Reshaping a minibinder for ubiquitin-conjugating enzyme E2 2

The target, ubiquitin-conjugating enzyme E2 2: MSTPAKRRLMRDFKRMQQDAPSGVSASPLPDNVMSWNAVIIGPADTPFEDGTFRLILQFDEQYPNKPPSVKFISEMFHPNVYASGELCLDILQNRWSPTYDVSSILTSIQSLLNDPNISSPANVEAANLYKDHRSQYIKRVRETVENSWNEDDEDEDEDEDEDIDDAE

The starting binder: RPRLREQLARFFEEQLEEYEEAIDKIDDNDPEGREERRELESMMKAFFEQYEQLMEEIEERRRQ

Structure prediction before any mutation:
């Protein structure tokens, strides 16, 4: 019934209750402990400040020997986040350690927001703005912060596909 | 910032509703169901505490 991965995830959740990192929250789905919803509040004194960025973490039965996949659901503009929302972070790839848990993953993501790795960007446009046009970078990031406060106008997305109305 | 608290509240309310829905489906006549209910209720409480802590943290940022 309960698996080692599920037992470890419940310990990770309890650790968050006891020793919660600042500015984050995460919880497994009630019907699927292997899937988590999370939110990261943009750190103070960064362009991301007060943004409400939602993420999904997906685990499998190899956790904690294998990292979860992590994806931003909220729109992001950051050198290490792909347009799909997937995150490029070394501890989620080849530098994973089974000693990392959900709290340390979220904390590492918070640190990445303030300290992007521009050597191997997932978003070249964001990396170039960060390096050479910092004020434009900040403006683009602030647009995503504002969008994070206005998410979930989804019902009109089919109609927003007004491309059907384009009727070539 | 006018929507920050509203968006956080929405995030937590959506998750808490999922927990409540899961609990409503549990068969209390099943011993494993009773254990699952206790676990879900404990998770809801822990998650609500995260909400309270995060909302307090945001309020503290406003004061500075």
């Amino acid at each position: 019934m309960s698996t080692p991965a599920k037992r470890r995830l419940m310990r990770d959740f309890k650790r968050m209750q006891q020793d919660a990192p600042s500015g984050v929250s995460a919880s497994p789905l009630p019907d699927n402990v292997m899937s988590w919803n999370a939110v990261i509040i943009g750190p103070a004194d960064t362009p991301f400040e007060d943004g409400t960025f939602r993420l999904i973490l997906q685990f499998d039965e190899q956790y904690p020997n294998k990292p979860p996949s992590v994806k931003f659901i909220s729109e992001m503009f950051h050198p290490n986040v792909y347009a799909s929302g997937e995150l490029c972070l070394d501890i989620l790839q080849n530098r994973w350690s089974p000693t990392y848990d959900v709290s340390s993953i979220l904390t590492s993501i918070q640190s990445l927001l303030n300290d992007p790795n521009i050597s191997s960007p997932a978003n070249v446009e964001a990396a170039n703005l960060y390096k050479d046009h910092r004020s434009q970078y900040i403006k683009r990031v602030r647009e995503t912060v504002e969008n994070s406060w206005n998410e979930d106008d989804e019902d009109e997305d089919e109609d927003e596909d007004e491309d059907i109305d384009d009727a070539e | 910032r006018p929507r920050l608290r509203e968006q956080l509240a929405r995030f937590f309310e959506e998750q808490l509703e999922e927990y409540e829905e899961a609990i409503d489906k549990i068969d209390d006549n099943d011993p494993e169901g009773r254990e699952e209910r206790r676990e879900l209720e404990s998770m809801m409480k822990a998650f609500f505490e995260q909400y309270e802590q995060l909302m307090e943290e945001i309020e503290e940022r406003r004061r500075q």

The binder has two helices. The first lies across target strands bearing Asn37, Val39, Ile41, Thr52 and Arg54, and starts beside the target's Trp149. The second runs from the target's Met10, Phe13 and Gln17 past Ser25 to Ser22. All structures and effects on binding here are computed, not measured. Each mutant is compared with the current lead, initially the starting binder. Changed residues always belong to the binder.

The first mutant changes Gln7 to Asp and Glu32 to Leu. Gln7 rests on the target's Thr52 and Trp149 and hydrogen-bonds to the Trp149 backbone; Glu32 has no steady contact. The predicted hold is about the same, so the lead stays. Asp7 keeps the packing without the hydrogen bond, which therefore seems dispensable.

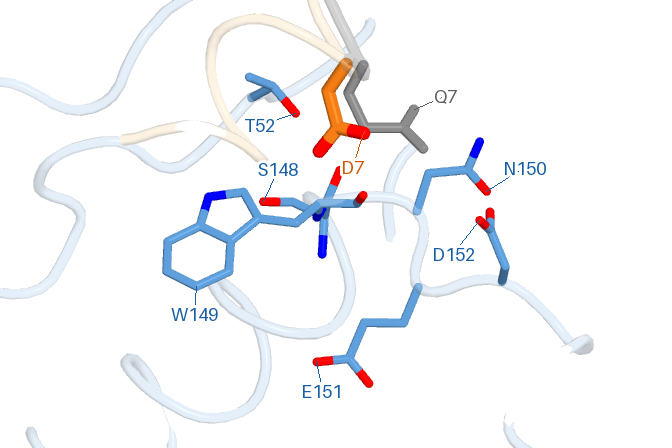
Gln7 to Asp near target Thr52 and Trp149, with the old side chain gray, the new one orange and target residues blue. Each close-up shows one of several predicted models, with close polar atoms joined by dashes; some don't hold up in repeat predictions, and the text doesn't count them.

Next come Glu32 to Pro and Arg61 to Leu. Arg61 forms a salt bridge with the target's Asp50 and a hydrogen bond to its Gly42 backbone. Calculations indicate little effect on complex formation. Neither new residue engages the target, suggesting that Arg61's links contribute little.

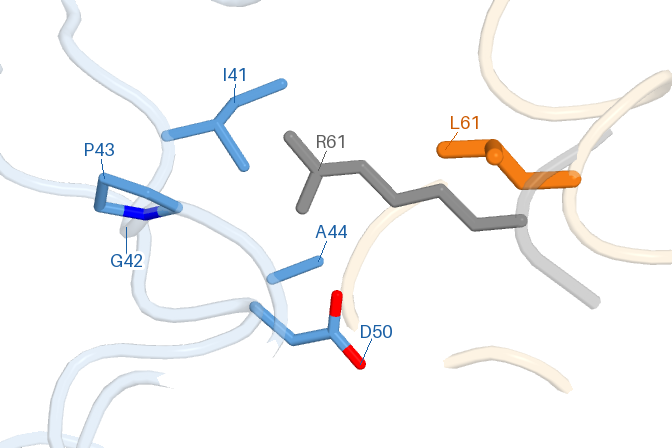
Arg61 to Leu near target Gly42 and Asp50.

Leu8 to Ser, Gln15 to Thr and Glu32 to Trp are tried together. Leu8 sits against the target's Val39, Ile41 and Thr52, and Gln15 hydrogen-bonds to its Asn37. Predicted binding is far worse. Ser8 and Thr15 only graze the surface, and Trp32 makes no lasting contact. Uncovering a hydrophobic patch and losing the Asn37 bond may both cost.

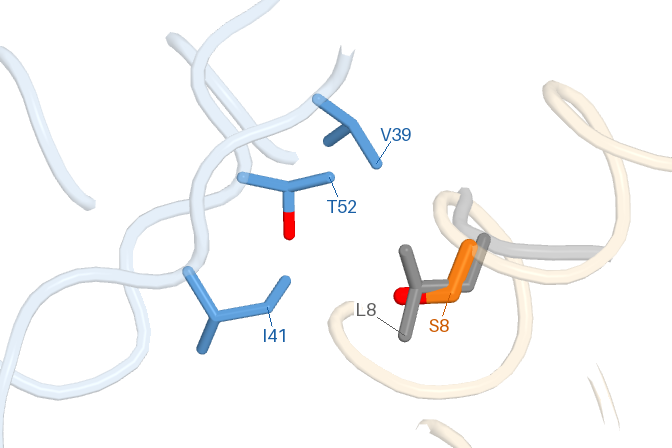
Leu8 to Ser beside target Val39, Ile41 and Thr52.

Another mutant combines Leu4 to Gln, Gln15 to Asn and Met43 to Lys. Leu4 leans on the target's Asp50, Gln15 bonds to Asn37, and Met43 lies against Met10, Phe13 and Pro28. In the model it looks like a worse binder. Gln4 adds a hydrogen bond and Asn15 still reaches the target's Asn37, but Lys43 loses Pro28 and brings a charge to a nonpolar patch, a plausible liability.

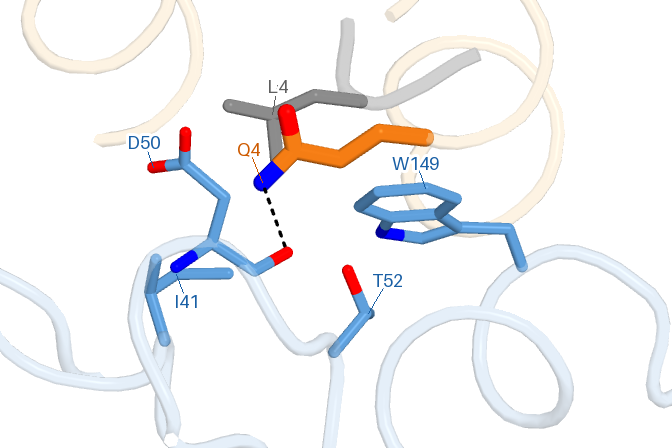
Leu4 to Gln near target Asp50 and Trp149.

Phe47, which rests on the target's Ser27, is changed to Trp, and Arg61, the partner of Asp50, to Gln. According to the prediction, the binder holds the target less well. Trp47 spreads over the target's Ser25, Ala26 and Ser27, while the first helix gives up several packing contacts. Since losing Arg61's links was tolerated earlier, the bulky ring is the likelier cause.

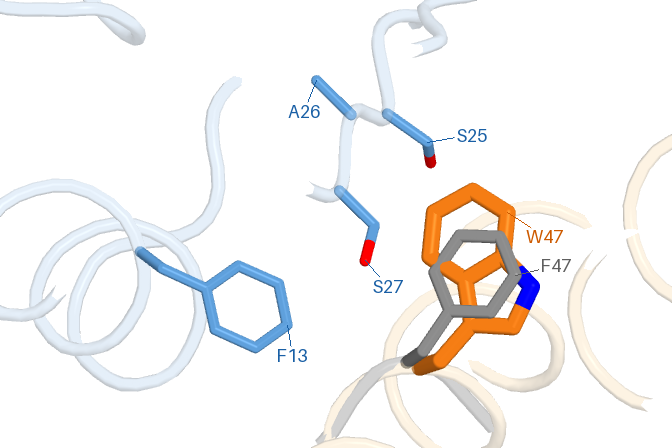
Phe47 to Trp beside target Ser25, Ala26 and Ser27.

Glu39 to Ile accompanies Glu57 to Thr. Glu39 has no stable partner, whereas Glu57 hydrogen-bonds to the target's Ser22 and Gly23 backbone. The computed verdict is worse. Ile39 merely brushes the target's Met10, and Thr57 appears too short to keep those bonds.

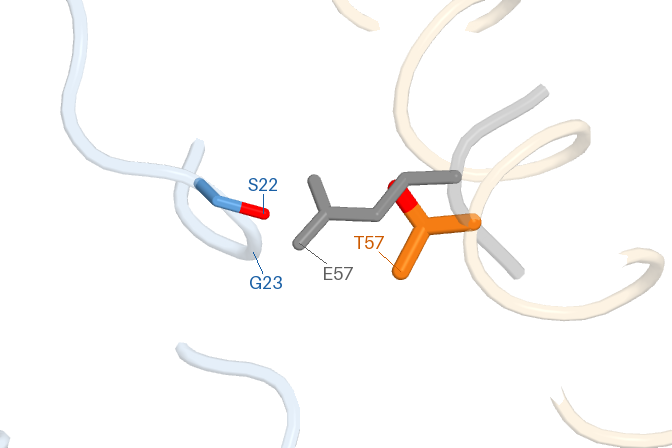
Glu57 to Thr beside target Ser22 and Gly23.

The changes are now Leu4 to Tyr, Met43 to Leu and Phe47 to Tyr, at positions touching the target's Asp50, its Met10 patch and Ser27, respectively. The modelled hold is looser. Tyr4 adds the target's Ile41, and Tyr47 adds Phe13 and a bond to Ser25. Leu43, like Lys before it, misses Pro28, so methionine's reach may matter, though no change is isolated.

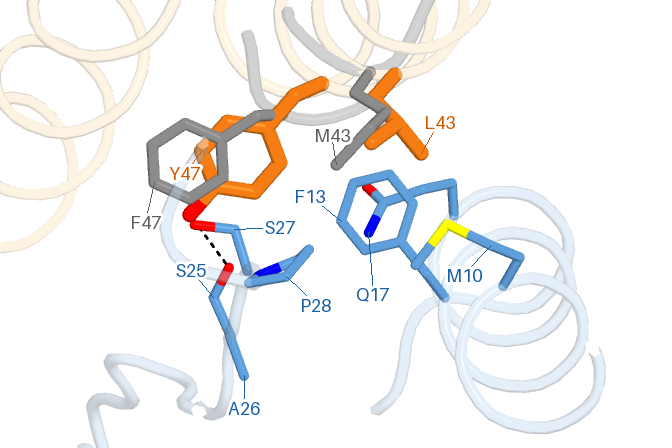
Phe47 to Tyr and Met43 to Leu near target Met10, Phe13, Ser25 and Pro28.

Phe12 to Leu is paired with Leu40 to Tyr. The original residues lie on the target's Ser25 and Pro30, respectively. Calculations indicate that the pair disfavors the complex. Tyr40 keeps Pro30 and bonds to its backbone, but Leu12 leaves Ser25, perhaps the more important event.

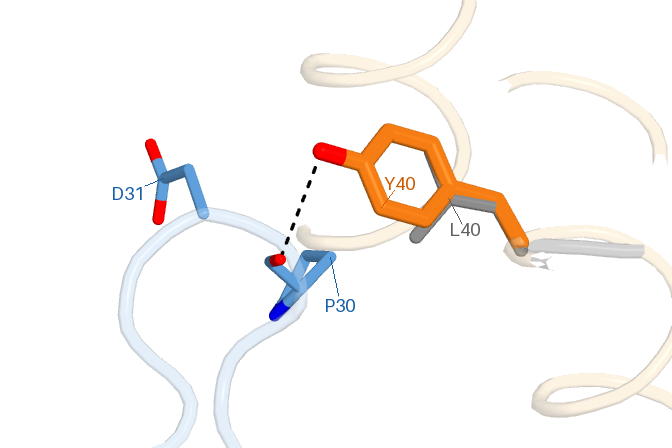
Leu40 to Tyr beside target Pro30.

The next mutant carries Arg1 to Phe, Phe12 to Gln and Glu57 to His. Arg1 skims the target's Asp50 and Trp149, Phe12 covers Ser25, and Glu57 bonds to Ser22 and Gly23. Binding is predicted to be worse. Phe1 and Gln12 find no steady partner, and His57 packs without hydrogen-bonding. The losses at positions 12 and 57 could each contribute.

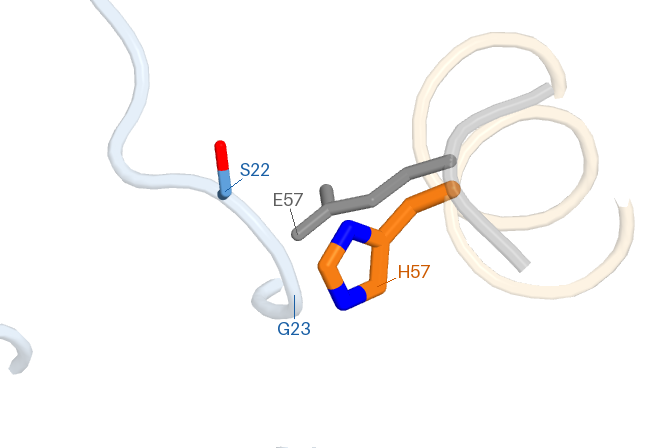
Glu57 to His beside target Ser22 and Gly23.

Tyr19 to Arg joins Glu57 to Tyr. Tyr19 lies on the target's Pro30 and bonds to the Pro28 backbone, while Glu57 holds the Ser22 loop. This looks like a far worse binder in the model. Arg19 keeps its predecessor's contacts and adds the target's Ser27; Tyr57 trades hydrogen bonds for packing. Those lost bonds may matter, as may the missing ring at 19, since rings pack well against proline.

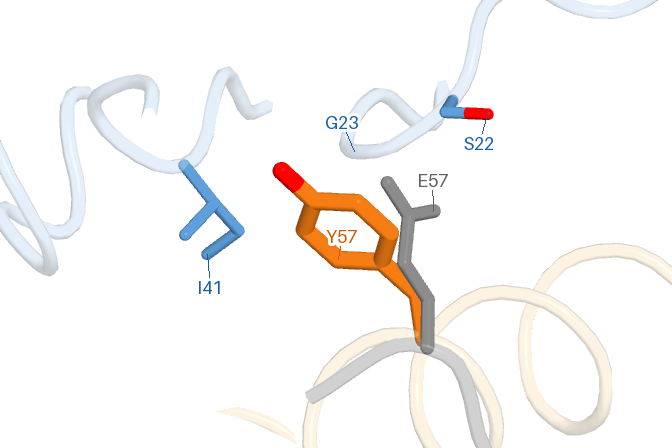
Glu57 to Tyr near target Ser22, Gly23 and Ile41.

Arg3 is changed to Gly and Gln7 to Ser. Both touch the target's Trp149; Arg3 also bonds to Asn150, and Gln7 rests on Thr52. The prediction is a better hold, and this mutant becomes the current lead. Gly3 hardly meets the target, Ser7 gains a hydrogen bond to Thr52, and binder Arg10 now bonds to the Trp149 backbone. Smaller side chains may let the helix settle here, though the credit cannot be divided.

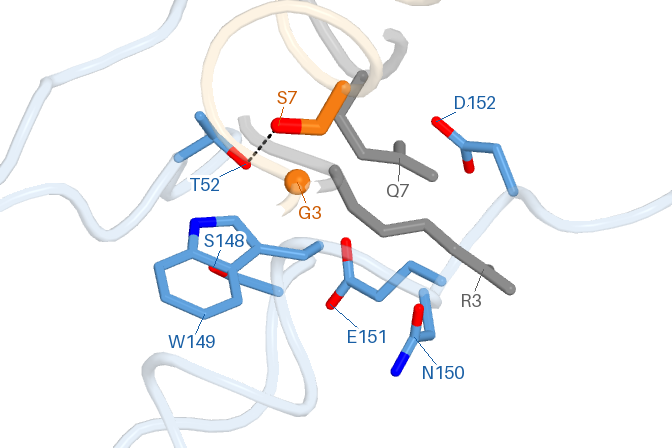
Gln7 to Ser and Arg3 to Gly near target Thr52, Trp149 and Asn150.

Onto this lead go Arg1 to Ser, Phe12 to His and Ala46 to Gly. Arg1 here pairs with the target's Asp50, Phe12 covers Ser25, and Ala46 touches Phe13 and Gln17. The computed verdict is better, and all three are carried forward. Ser1 gives up the salt bridge, but His12 hydrogen-bonds to the target's Ser25, which neither Leu nor Gln reached. Gly46, through its backbone, and binder Gln53 both bond to the target's Gln17, perhaps because removing a methyl group allows a closer approach.

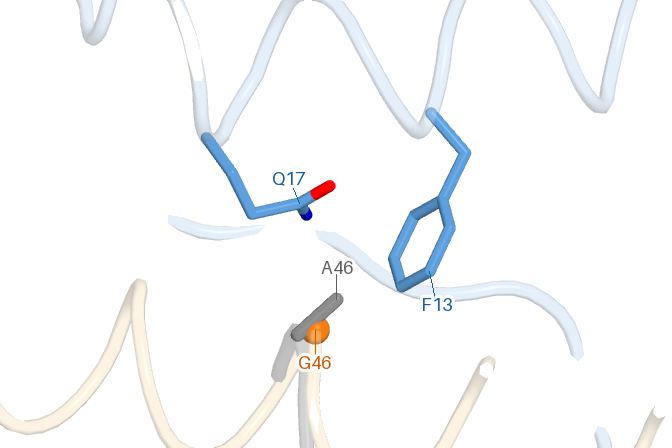
Ala46 to Gly beside target Phe13 and Gln17.

Leu4 to Met comes with Glu57 to Gln. Leu4 now touches the target's Ile41 and Asp50, and Glu57 still holds Ser22 and Gly23. The expected hold is neither clearly tighter nor looser, so the lead stays. Met4 moves toward the target's Thr52 and Trp149, and Gln57 bonds to the Pro21 and Gly23 backbone. Hydrogen bonding at 57 seems to count for more than charge.

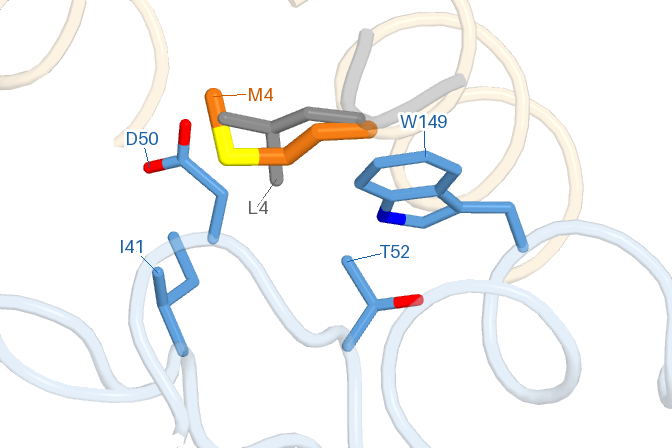
Leu4 to Met among target Ile41, Asp50, Thr52 and Trp149.

Leu4 to Met returns with Phe11 to Tyr and Glu41 to Arg. Phe11 nestles among the target's Asn37, Ala38, Val39 and Arg54; Glu41 has no regular contact. Calculations indicate less favorable complex formation. Tyr11 leaves Arg54 and bonds to the target's Ser27 and Asn37, the binder shifts, and its Leu8 loses Val39. The added hydroxyl may be satisfied only by displacing the helix.

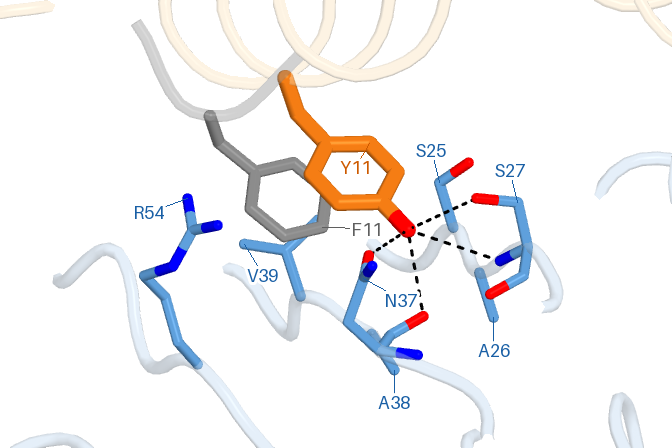
Phe11 to Tyr near target Ser27, Asn37, Val39 and Arg54.

Leu54, which lies on the target's Gly23 and Ile41, is changed to Ile, alongside Glu57 to Gln at the Ser22 loop. Predicted binding is essentially unaffected, and neither change is kept. Ile54 retains both contacts and adds the target's Val24, while Gln57 again bonds to the loop's backbone. Both appear to be workable substitutes.

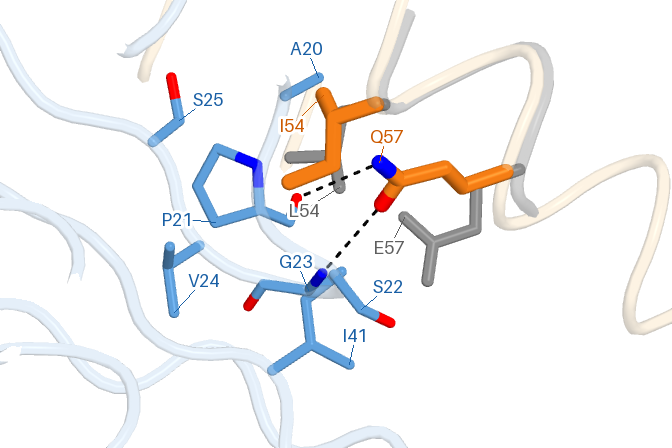
Leu54 to Ile and Glu57 to Gln near target Pro21, Gly23, Val24 and Ile41.

Phe11 to Tyr is now combined with Phe47 to Ile. Phe11 covers the target's Val39 region, and Phe47 rests on Ala26 and Ser27. The modelled mutant looks like a worse binder. Ile47 touches only the target's Phe13. The binder shifts again and Leu8 again loses Val39, strengthening the suspicion that Tyr11 displaces it.

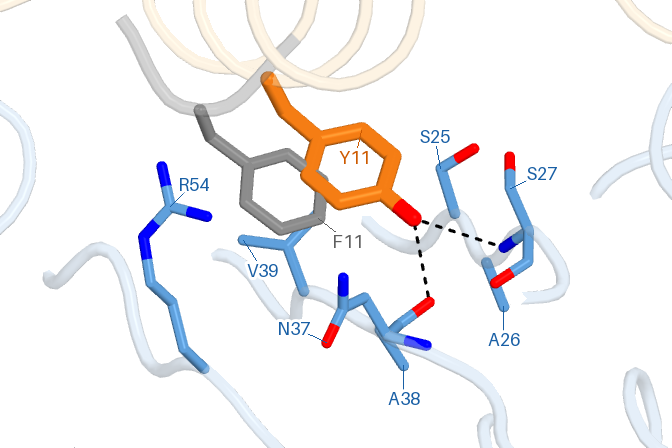
Phe11 to Tyr near target Ser25, Ser27, Asn37 and Val39.

Arg10 to Trp, Tyr19 to Val and Gly46 to Asn are made together. Arg10 bonds to the target's Trp149 backbone but sits near the like-charged Arg54. Tyr19 engages Ser27, Pro28 and Pro30, and Gly46 bonds to Gln17. The prediction is a far poorer hold. Trp10 packs on the target's Arg54, Asn46 packs on Gln17, and Val19 scarcely reaches Pro30. All three lose their hydrogen bonds, probably outweighing any relief of charge repulsion.

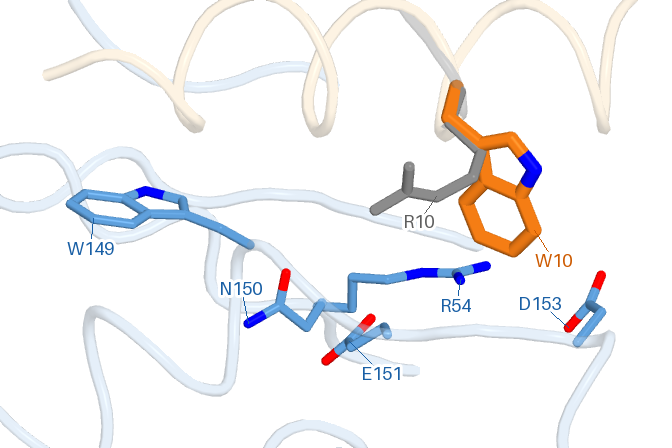
Arg10 to Trp near target Arg54 and Trp149.

A further mutant has Gly3 to Ala, Phe11 to Leu and Tyr19 to Gln. Gly3 grazes the target's Trp149, Phe11 spans Asn37, Ala38, Val39 and Arg54, and Tyr19 holds Ser27, Pro28 and Pro30. The computed verdict is far worse. Ala3 packs on Trp149, but Leu11 keeps only Val39 and Arg54, and Gln19 only Pro30. Losing two well-seated rings is the likely cost.

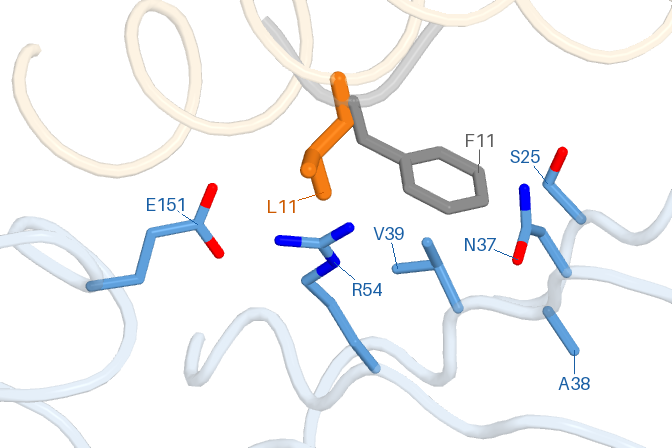
Phe11 to Leu near target Asn37, Ala38, Val39 and Arg54.

The best design carries Arg1 to Ser, Arg3 to Gly, Gln7 to Ser, Phe12 to His and Ala46 to Gly. It is predicted to bind far better than the start, with a confidently modelled interface.

Its sequence: SPGLRESLARFHEEQLEEYEEAIDKIDDNDPEGREERRELESMMKGFFEQYEQLMEEIEERRRQ

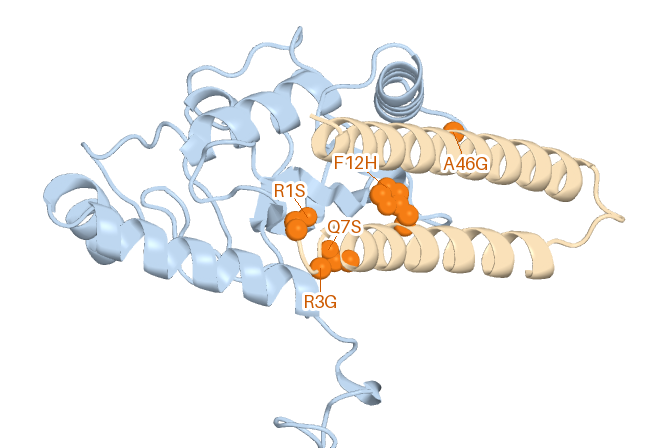
The final complex, with the target pale blue, the binder pale orange and side chains that differ from the start as orange spheres.

Because every mutant combines changes, the lessons for single positions are inferences. The predictions favor a nonpolar core of binder Leu8 and Phe11 over the target's Val39, Met43 against Met10, Phe13 and Pro28, Phe47 on Ala26 and Ser27, and Leu or Ile at 54 on Ile41. Around it they favor well-placed hydrogen bonds: binder Ser7 to the target's Thr52, His12 to Ser25, Gln15 to Asn37, Tyr19 to Ser27 and Pro28, and Glu or Gln at 57 to the Ser22 loop. Small residues are favored at binder positions 3 and 7, beside the target's Trp149, and at 46, beside Gln17.

The predictions argue against shrinking Leu8, replacing Tyr19 or Met43, exchanging Phe11 or Phe47 even for another aromatic residue, and putting a short side chain or a ring at 57. Salt bridges to the target's Asp50 appear expendable, and extra contacts seem to offer little when they unseat the core.